Fitting a minibinder to a Butyrivibrio nucleotidyltransferase domain

How does a small protein cover an oily patch ringed by charges of both signs? This site on a polymerase beta nucleotidyltransferase domain-containing protein from Butyrivibrio mixes hydrophobic side chains, which favor burial, with arginines and aspartates, which need water or polar partners.

The target sequence: MCNIVTMKNNVGDSFGVADIKKDIIEEIIKIAAECKLIDTIYLFGSSLEKRCTKRSDIDLAIVSNVTRSRLFRSKSYDDFKTKLYKINEDQDYDILTFNSQAALDKSKEFVARDILTKGKIIFKNV

The starting 90-residue minibinder: VFELKEDDSDDEIVKKVADYLVKKGKASRDEVERVVEEAFRSIRLKRKLSFNQEELEKLLGKLSDEDAEVIYNAIQVVIYRYNIKGRRSQ

Co-folded model of the target and the binder:
Amino acid sequence: MCNIVTMKNNVGDSFGVADIKKDIIEEIIKIAAECKLIDTIYLFGSSLEKRCTKRSDIDLAIVSNVTRSRLFRSKSYDDFKTKLYKINEDQDYDILTFNSQAALDKSKEFVARDILTKGKIIFKNV
Amino acid sequence: VFELKEDDSDDEIVKKVADYLVKKGKASRDEVERVVEEAFRSIRLKRKLSFNQEELEKLLGKLSDEDAEVIYNAIQVVIYRYNIKGRRSQ
Repeated sequence: MCNIVTMKNNVGDSFGVADIKKDIIEEIIKIAAECKLIDTIYLFGSSLEKRCTKRSDIDLAIVSNVTRSRLFRSKSYDDFKTKLYKINEDQDYDILTFNSQAALDKSKEFVARDILTKGKIIFKNV
Repeated sequence: VFELKEDDSDDEIVKKVADYLVKKGKASRDEVERVVEEAFRSIRLKRKLSFNQEELEKLLGKLSDEDAEVIYNAIQVVIYRYNIKGRRSQ
């Protein structure tokens, strides 16, 4: 159980977040700005809800403009993942990835339709 | 055309992935099924994927970017099913 507090994403939009995850999510926004291949990050799941606990995973959906193969082989994304896991070594994540083409063709990935509709944008590359 | 549906079972997903990739002629059915089933088992059991990652990366390395997306999509459906939707606080 936690309190919901307001944060702003990197483009000034406000969203509610579990207070116990706020500091980690602020750091995620900072390191995401260093990865050119990340177009958008959505936060979803318990991090948006009062049911969130210290043991809860942080659920992220990452949209990039390249295929998953190219993203996962890139140094830029490897550096992002390395920094992500170093923010708090006890924090676990669920990370889904989509390319912008897959997000547009939601008939092929029903998961994208659900997650990207319900999630909150925490980072947008401009 | 490759498509995964929300009501596909894990076994149906493995079959769809294998059918698609075997038709493309880039991998054997036995290899695809073994690697994908092991990845799914690891997700269901919440094990570290480091062992599965080696064999999975070898298979993915044989595939074009487009064909590899078939496996990534399948894995994400199972992650979503067991790690995201399957988690309930009550």

Every structure and outcome here is a computed view of the interface, not a laboratory measurement. Replacements are always in the binder, which meets the target mainly through its fourth helix. Each mutant is made from, and compared with, the best design so far.

1. Q: Binder Asp65 pairs with target Arg70, while binder Tyr80 lies against target Phe110, Val111 and Ile115 and hydrogen-bonds to Asp114. Does D65T+Y80R change the predicted hold? A: Yes, it loosens greatly. No reliable pose emerges, plausibly because a charge enters an oily patch just as a salt bridge disappears.

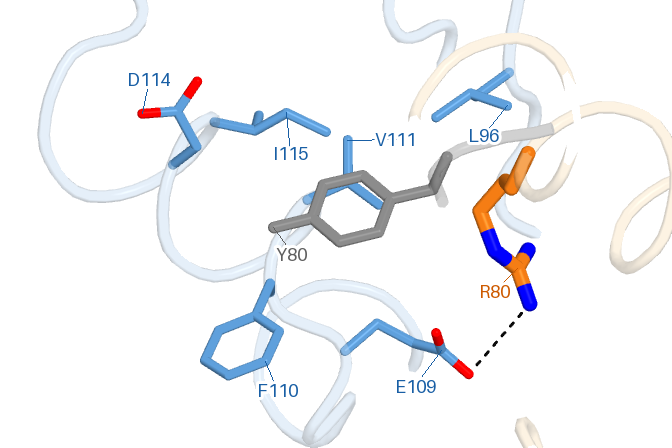
Y80R near target Phe110, Val111 and Asp114, with the old side chain gray, the new one orange and target residues blue. Each close-up shows one of several predicted models, with close polar atoms joined by dashes; some don't hold up in repeat predictions, and the text doesn't count them.

2. Q: Binder Leu60, in helix 3, grazes target Arg73, and binder Asp65 touches target Thr67, Ser69 and Arg70. Does L60F+D65N strengthen or weaken the modelled complex? A: It weakens it. The binder shifts, and neither new residue keeps a steady contact. Neutral asparagine cannot form the salt bridge, which may contribute.

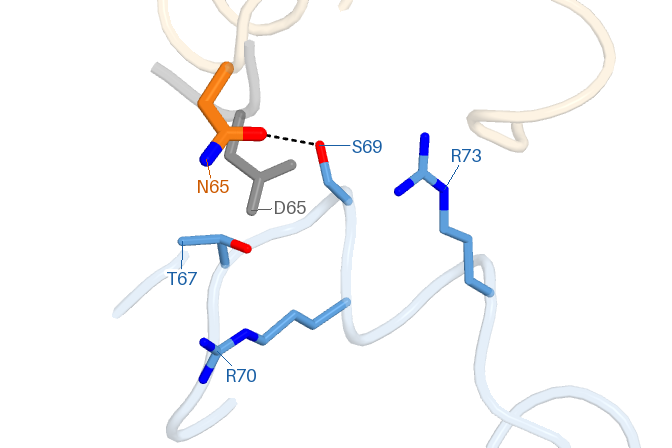
D65N near target Thr67, Ser69 and Arg70.

3. Q: Binder Gln76 rests on target Leu96 and hydrogen-bonds to Thr97, including its backbone; binder Asn83 brushes target Asp94. Is Q76A+N83F predicted to bind more strongly? A: No, far more weakly. Both new residues make only glancing contact, and the lost glutamine hydrogen bonds are a likely cost.

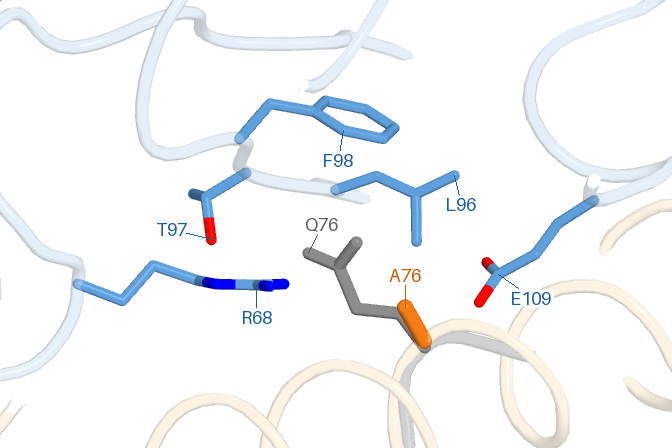
Q76A near target Leu96 and Thr97.

4. Q: Binder Glu69 engages both the charge and backbone of target Arg68, and binder Tyr80 bonds to target Asp114. Is E69I+Y80F expected to be a stronger binder or a weaker one? A: A much weaker one, with no dependable pose. The ring survives, so lost polar contacts at either position may be responsible.

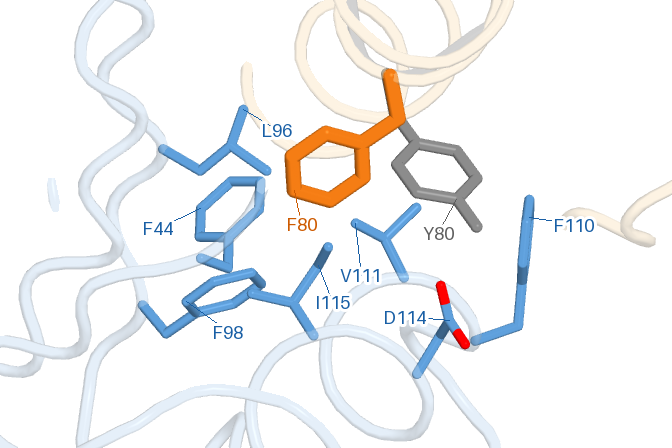
Y80F laid onto the earlier design's pose, near target Phe110, Val111 and Asp114.

5. Q: Binder Val77 and Tyr80 both lean on target Phe110. Does V77A+Y80E damage predicted binding? A: It does, severely. The binder moves, Ala77 loses steady contact, and Glu80 lands against target Leu96 and Val111, near Glu109. An acid probably suits neither the oily surface nor the neighboring negative charge.

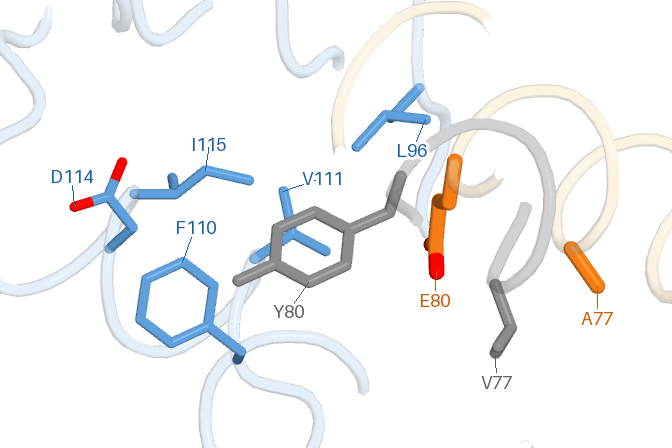
V77A+Y80E near target Leu96, Phe110 and Val111.

6. Q: Binder Gly61 skims target Arg73, and binder Asn73 skims target Arg68 and Lys108. With G61S+N73E, does the modelled binder hold on any differently? A: Yes, it holds on better, and both replacements carry forward. Ser61 has no steady partner, and Glu73 only grazes target Arg68. Elsewhere, binder Glu57 pairs with target Arg73 and binder Glu69 bonds to target Asn99, though binder Tyr80 loses its hydrogen bond. The benefit may be indirect, perhaps through a steadier helix 3 or general charge attraction.

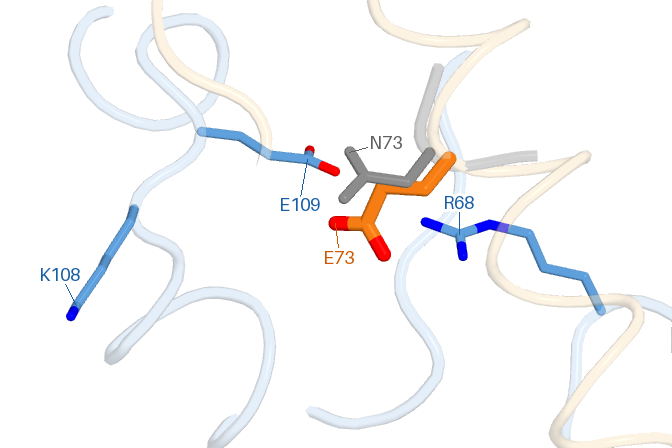
N73E near target Arg68, Lys108 and Glu109.

7. Q: Binder Ala68 and Asn83 lightly touch target Ser69 and Asp94, respectively. Does A68Y+N83V strengthen or weaken the predicted complex? A: It weakens it greatly. Tyr68 settles against target Arg68 and Ser69, and Val83 against Asp94, but binder Glu57 and Asp65 lose salt bridges. Added bulk may displace more useful contacts.

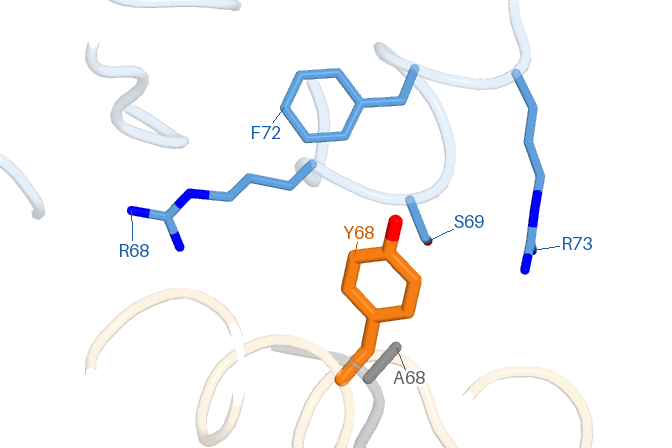
A68Y near target Arg68, Ser69 and Phe72.

8. Q: Binder Gln53 sits in a loop without a steady partner, while binder Ile84 meets target Phe44, Asp94 and Leu96. Is Q53F+I84F a stronger binder in the prediction? A: No, much weaker. Phe84 keeps those neighbors and adds target Asp59, but binder Val77 leaves target Phe110. The larger ring may unsettle the helix's fit.

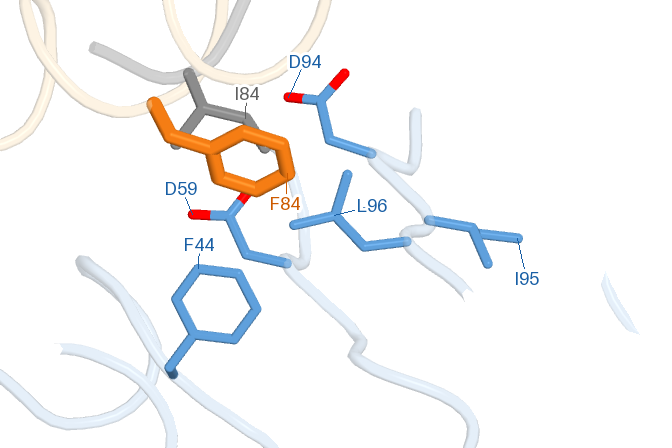
I84F near target Phe44, Asp59 and Leu96.

9. Q: In the binder's loops, Glu6 rests on target Phe110 and Phe51 lacks a steady contact. Which describes the modelled E6I+F51W mutant, stronger or weaker? A: Weaker. Ile6 keeps its neighbor and Trp51 finds none. Binder Val77 loses target Phe110 while binder Ile79 gains target Leu96, leaving no clear explanation.

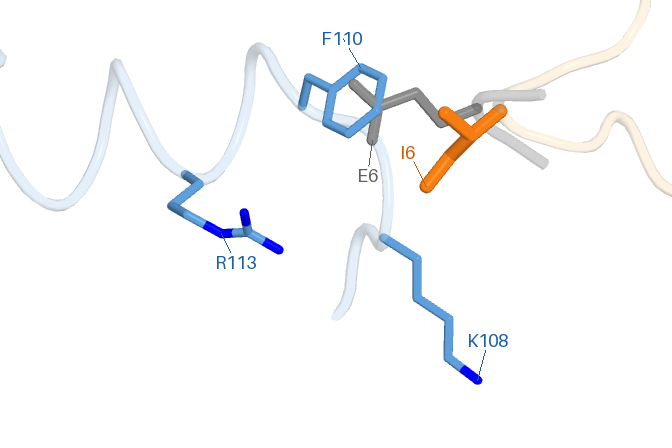
E6I near target Lys108, Phe110 and Arg113.

10. Q: Binder Glu6 and Tyr80 share target Phe110, and the tyrosine also touches Val111. Does E6F+Y80K harm computed binding? A: It does, badly, and the binder cannot be placed with confidence. Lysine is probably a poor substitute for a ring on this hydrophobic surface.

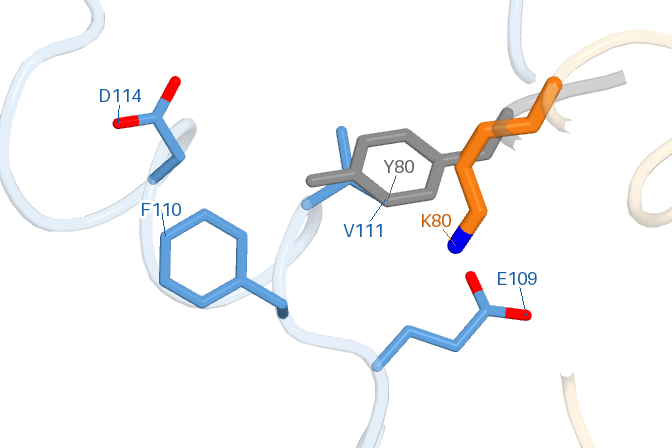
Y80K near target Phe110, Val111 and Asp114.

11. Q: Binder Phe51 has no regular partner, and binder Ala68 just reaches target Ser69. Does F51H+A68L alter the expected hold? A: Yes, it loosens sharply. Neither replacement adds contact; binder Glu57 loses its salt bridge and binder Asp65 leaves target Thr67. As with tyrosine, position 68 may lack room.

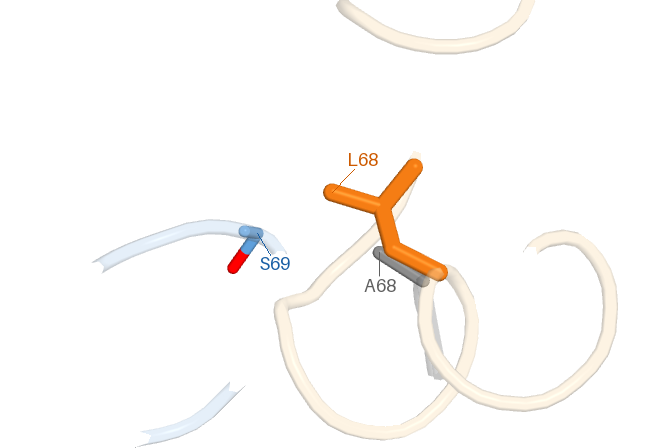
A68L near target Ser69.

12. Q: Binder Ile84 covers target Phe44, Asp94 and Leu96, and binder Arg88 brushes target Arg51 and Asp114. Does I84P+R88M strengthen or weaken the modelled complex? A: It weakens it greatly. The pose changes, Pro84 makes no steady contact, and Met88 only skims target Glu49. Proline, lacking a backbone hydrogen-bond donor, probably disturbs the helix.

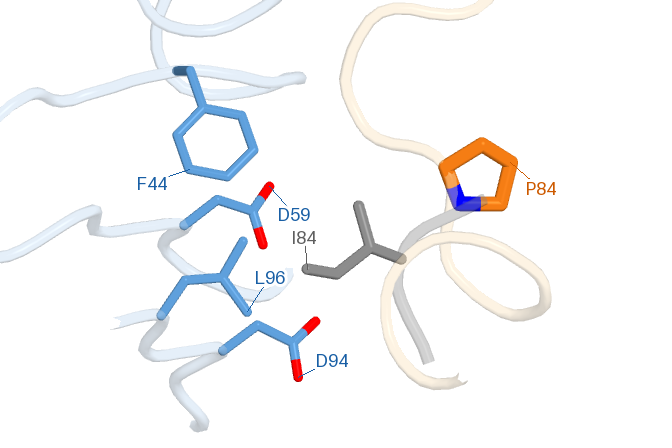
I84P near target Phe44, Asp94 and Leu96.

13. Q: Binder Lys5 grazes target Phe110, and binder Glu73 grazes target Arg68. Is K5L+E73N predicted to be stronger than the best design so far? A: No, weaker. Asn73 gains a hydrogen bond to target Arg68, but Leu5 has no steady contact and binder Glu57 loses its salt bridge. That may be a poor trade.

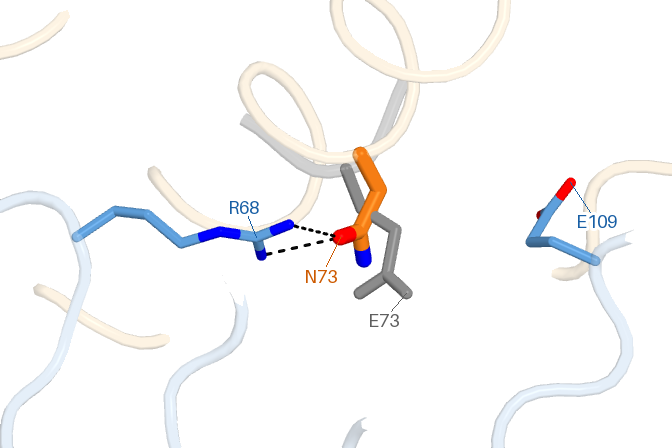
E73N near target Arg68 and Glu109.

14. Q: Binder Lys5 and Ile79 only just reach target Phe110 and Leu96, respectively. Is K5E+I79W expected to be a stronger binder or a weaker one? A: A stronger one, and both replacements carry forward. Glu5 remains peripheral, while Trp79 spreads across target Phe44, Asp94 and Leu96. Binder Lys48 gains salt bridges to target Asp57 and Asp94 and a hydrogen bond to the Tyr93 backbone, although binder Glu57 loses its bridge. The broad ring plausibly fills unused space, but neither replacement is tested alone.

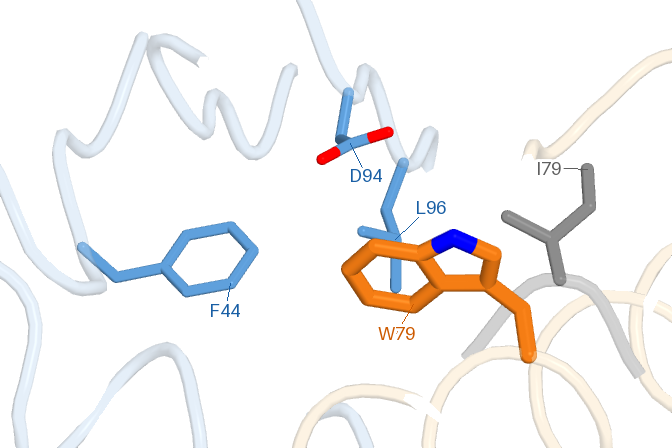
I79W near target Phe44, Asp94 and Leu96.

15. Q: Binder Glu5 skims target Phe110, while binder Glu69 touches target Thr67 and pairs with Arg68. Does E5L+E69D damage predicted binding? A: It does. Asp69 keeps the Arg68 interactions, but the pose moves and binder Lys48 loses target Asp57, Asp92 and Tyr93. The shorter acid may pull the binder out of position, or Glu5 may matter indirectly.

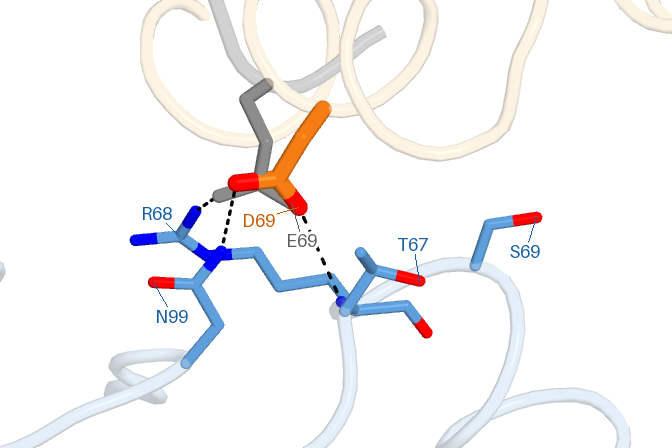
E69D near target Thr67, Arg68 and Asn99.

16. Q: Binder Lys23, in helix 1, has no steady target contact, and binder Glu73 lies against the similarly charged target Glu109. Does K23E+E73N change the modelled hold? A: Yes, it becomes much looser. Asn73 again bonds to target Arg68, but binder Val77 trades target Phe110 and Val111 for Glu109. Lost hydrophobic contact may outweigh any relief from repulsion.

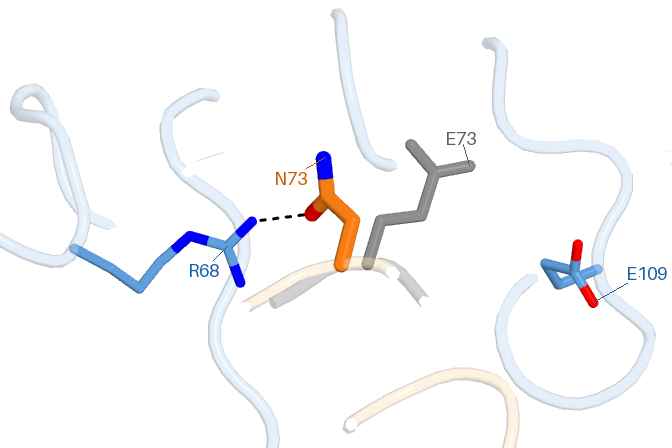
E73N beside target Arg68 and Glu109.

17. Q: Binder Glu5 brushes target Phe110, and binder Tyr80 once more meets target Phe110, Val111 and Ile115 and bonds to Asp114. Does E5L+Y80H strengthen or weaken the computed complex? A: It weakens it greatly. The binder shifts, His80 rests only on target Val111, and binder Lys48 loses partners. The smaller ring probably cannot span the patch.

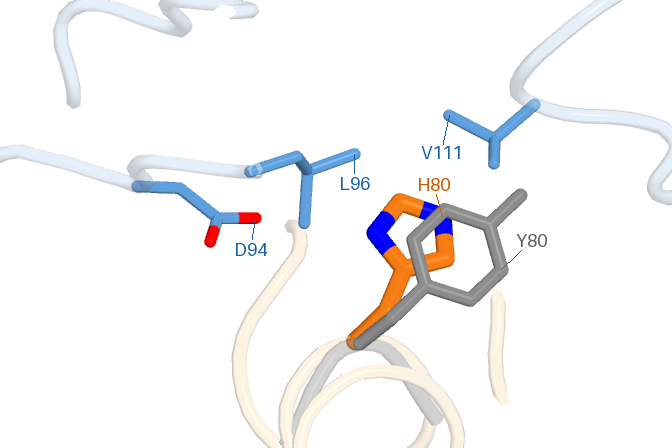
Y80H near target Asp94, Leu96 and Val111, with the old binder laid onto the new pose.

18. Q: Binder Arg47 grazes target Asp94, and binder Arg88 sits near the positive target Lys118. Is R47Y+R88Y predicted to bind more strongly? A: No, more weakly. Tyr88 meets target Phe44 and Arg51 and bonds to the Gly45 backbone, but Tyr47 has no steady contact and binder Lys48 loses target Asp57, Tyr93 and Asp94. Those loop contacts seem worth more than the gains.

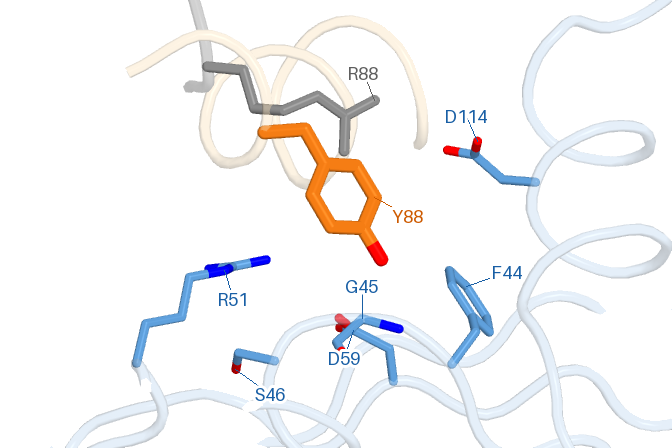
R88Y near target Phe44, Gly45 and Arg51, with the old binder laid onto the new pose.

The best design overall is mutant 14, carrying K5E+G61S+N73E+I79W. It has a confidently modelled interface and is predicted to bind better than the start.

Its sequence: VFELEEDDSDDEIVKKVADYLVKKGKASRDEVERVVEEAFRSIRLKRKLSFNQEELEKLLSKLSDEDAEVIYEAIQVVWYRYNIKGRRSQ

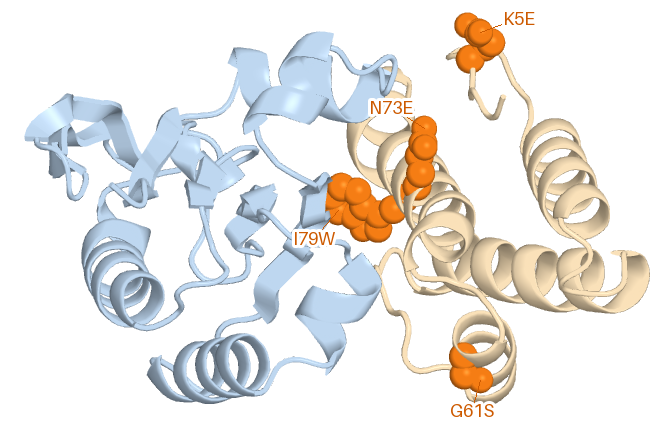
The final complex, with the target pale blue, the binder pale orange and side chains that differ from the start as orange spheres.

What does this target want? The predictions favor a helix with an aromatic center: binder Trp79 over target Phe44 and Leu96, and binder Tyr80 against target Phe110 and Val111, its hydroxyl reaching Asp114. Every mutant replacing that tyrosine fares far worse. Binder Tyr72, Val77 and Ile84 extend the packing.

Around this center, they favor matched polar groups: binder Gln76 bonding to target Thr97, binder Asp65 and Glu69 facing target arginines, and binder Lys48 among target Asp57, Asp92 and Asp94. Glutamate is preferred to asparagine at binder position 73, though its own contacts do not explain why.

The predictions disfavor bulk at binder position 68, charge at 80, phenylalanine or proline at 84, and new packing that costs the salt bridges of Asp65 or Lys48. Because the replacements come in pairs, each single-position preference remains an inference.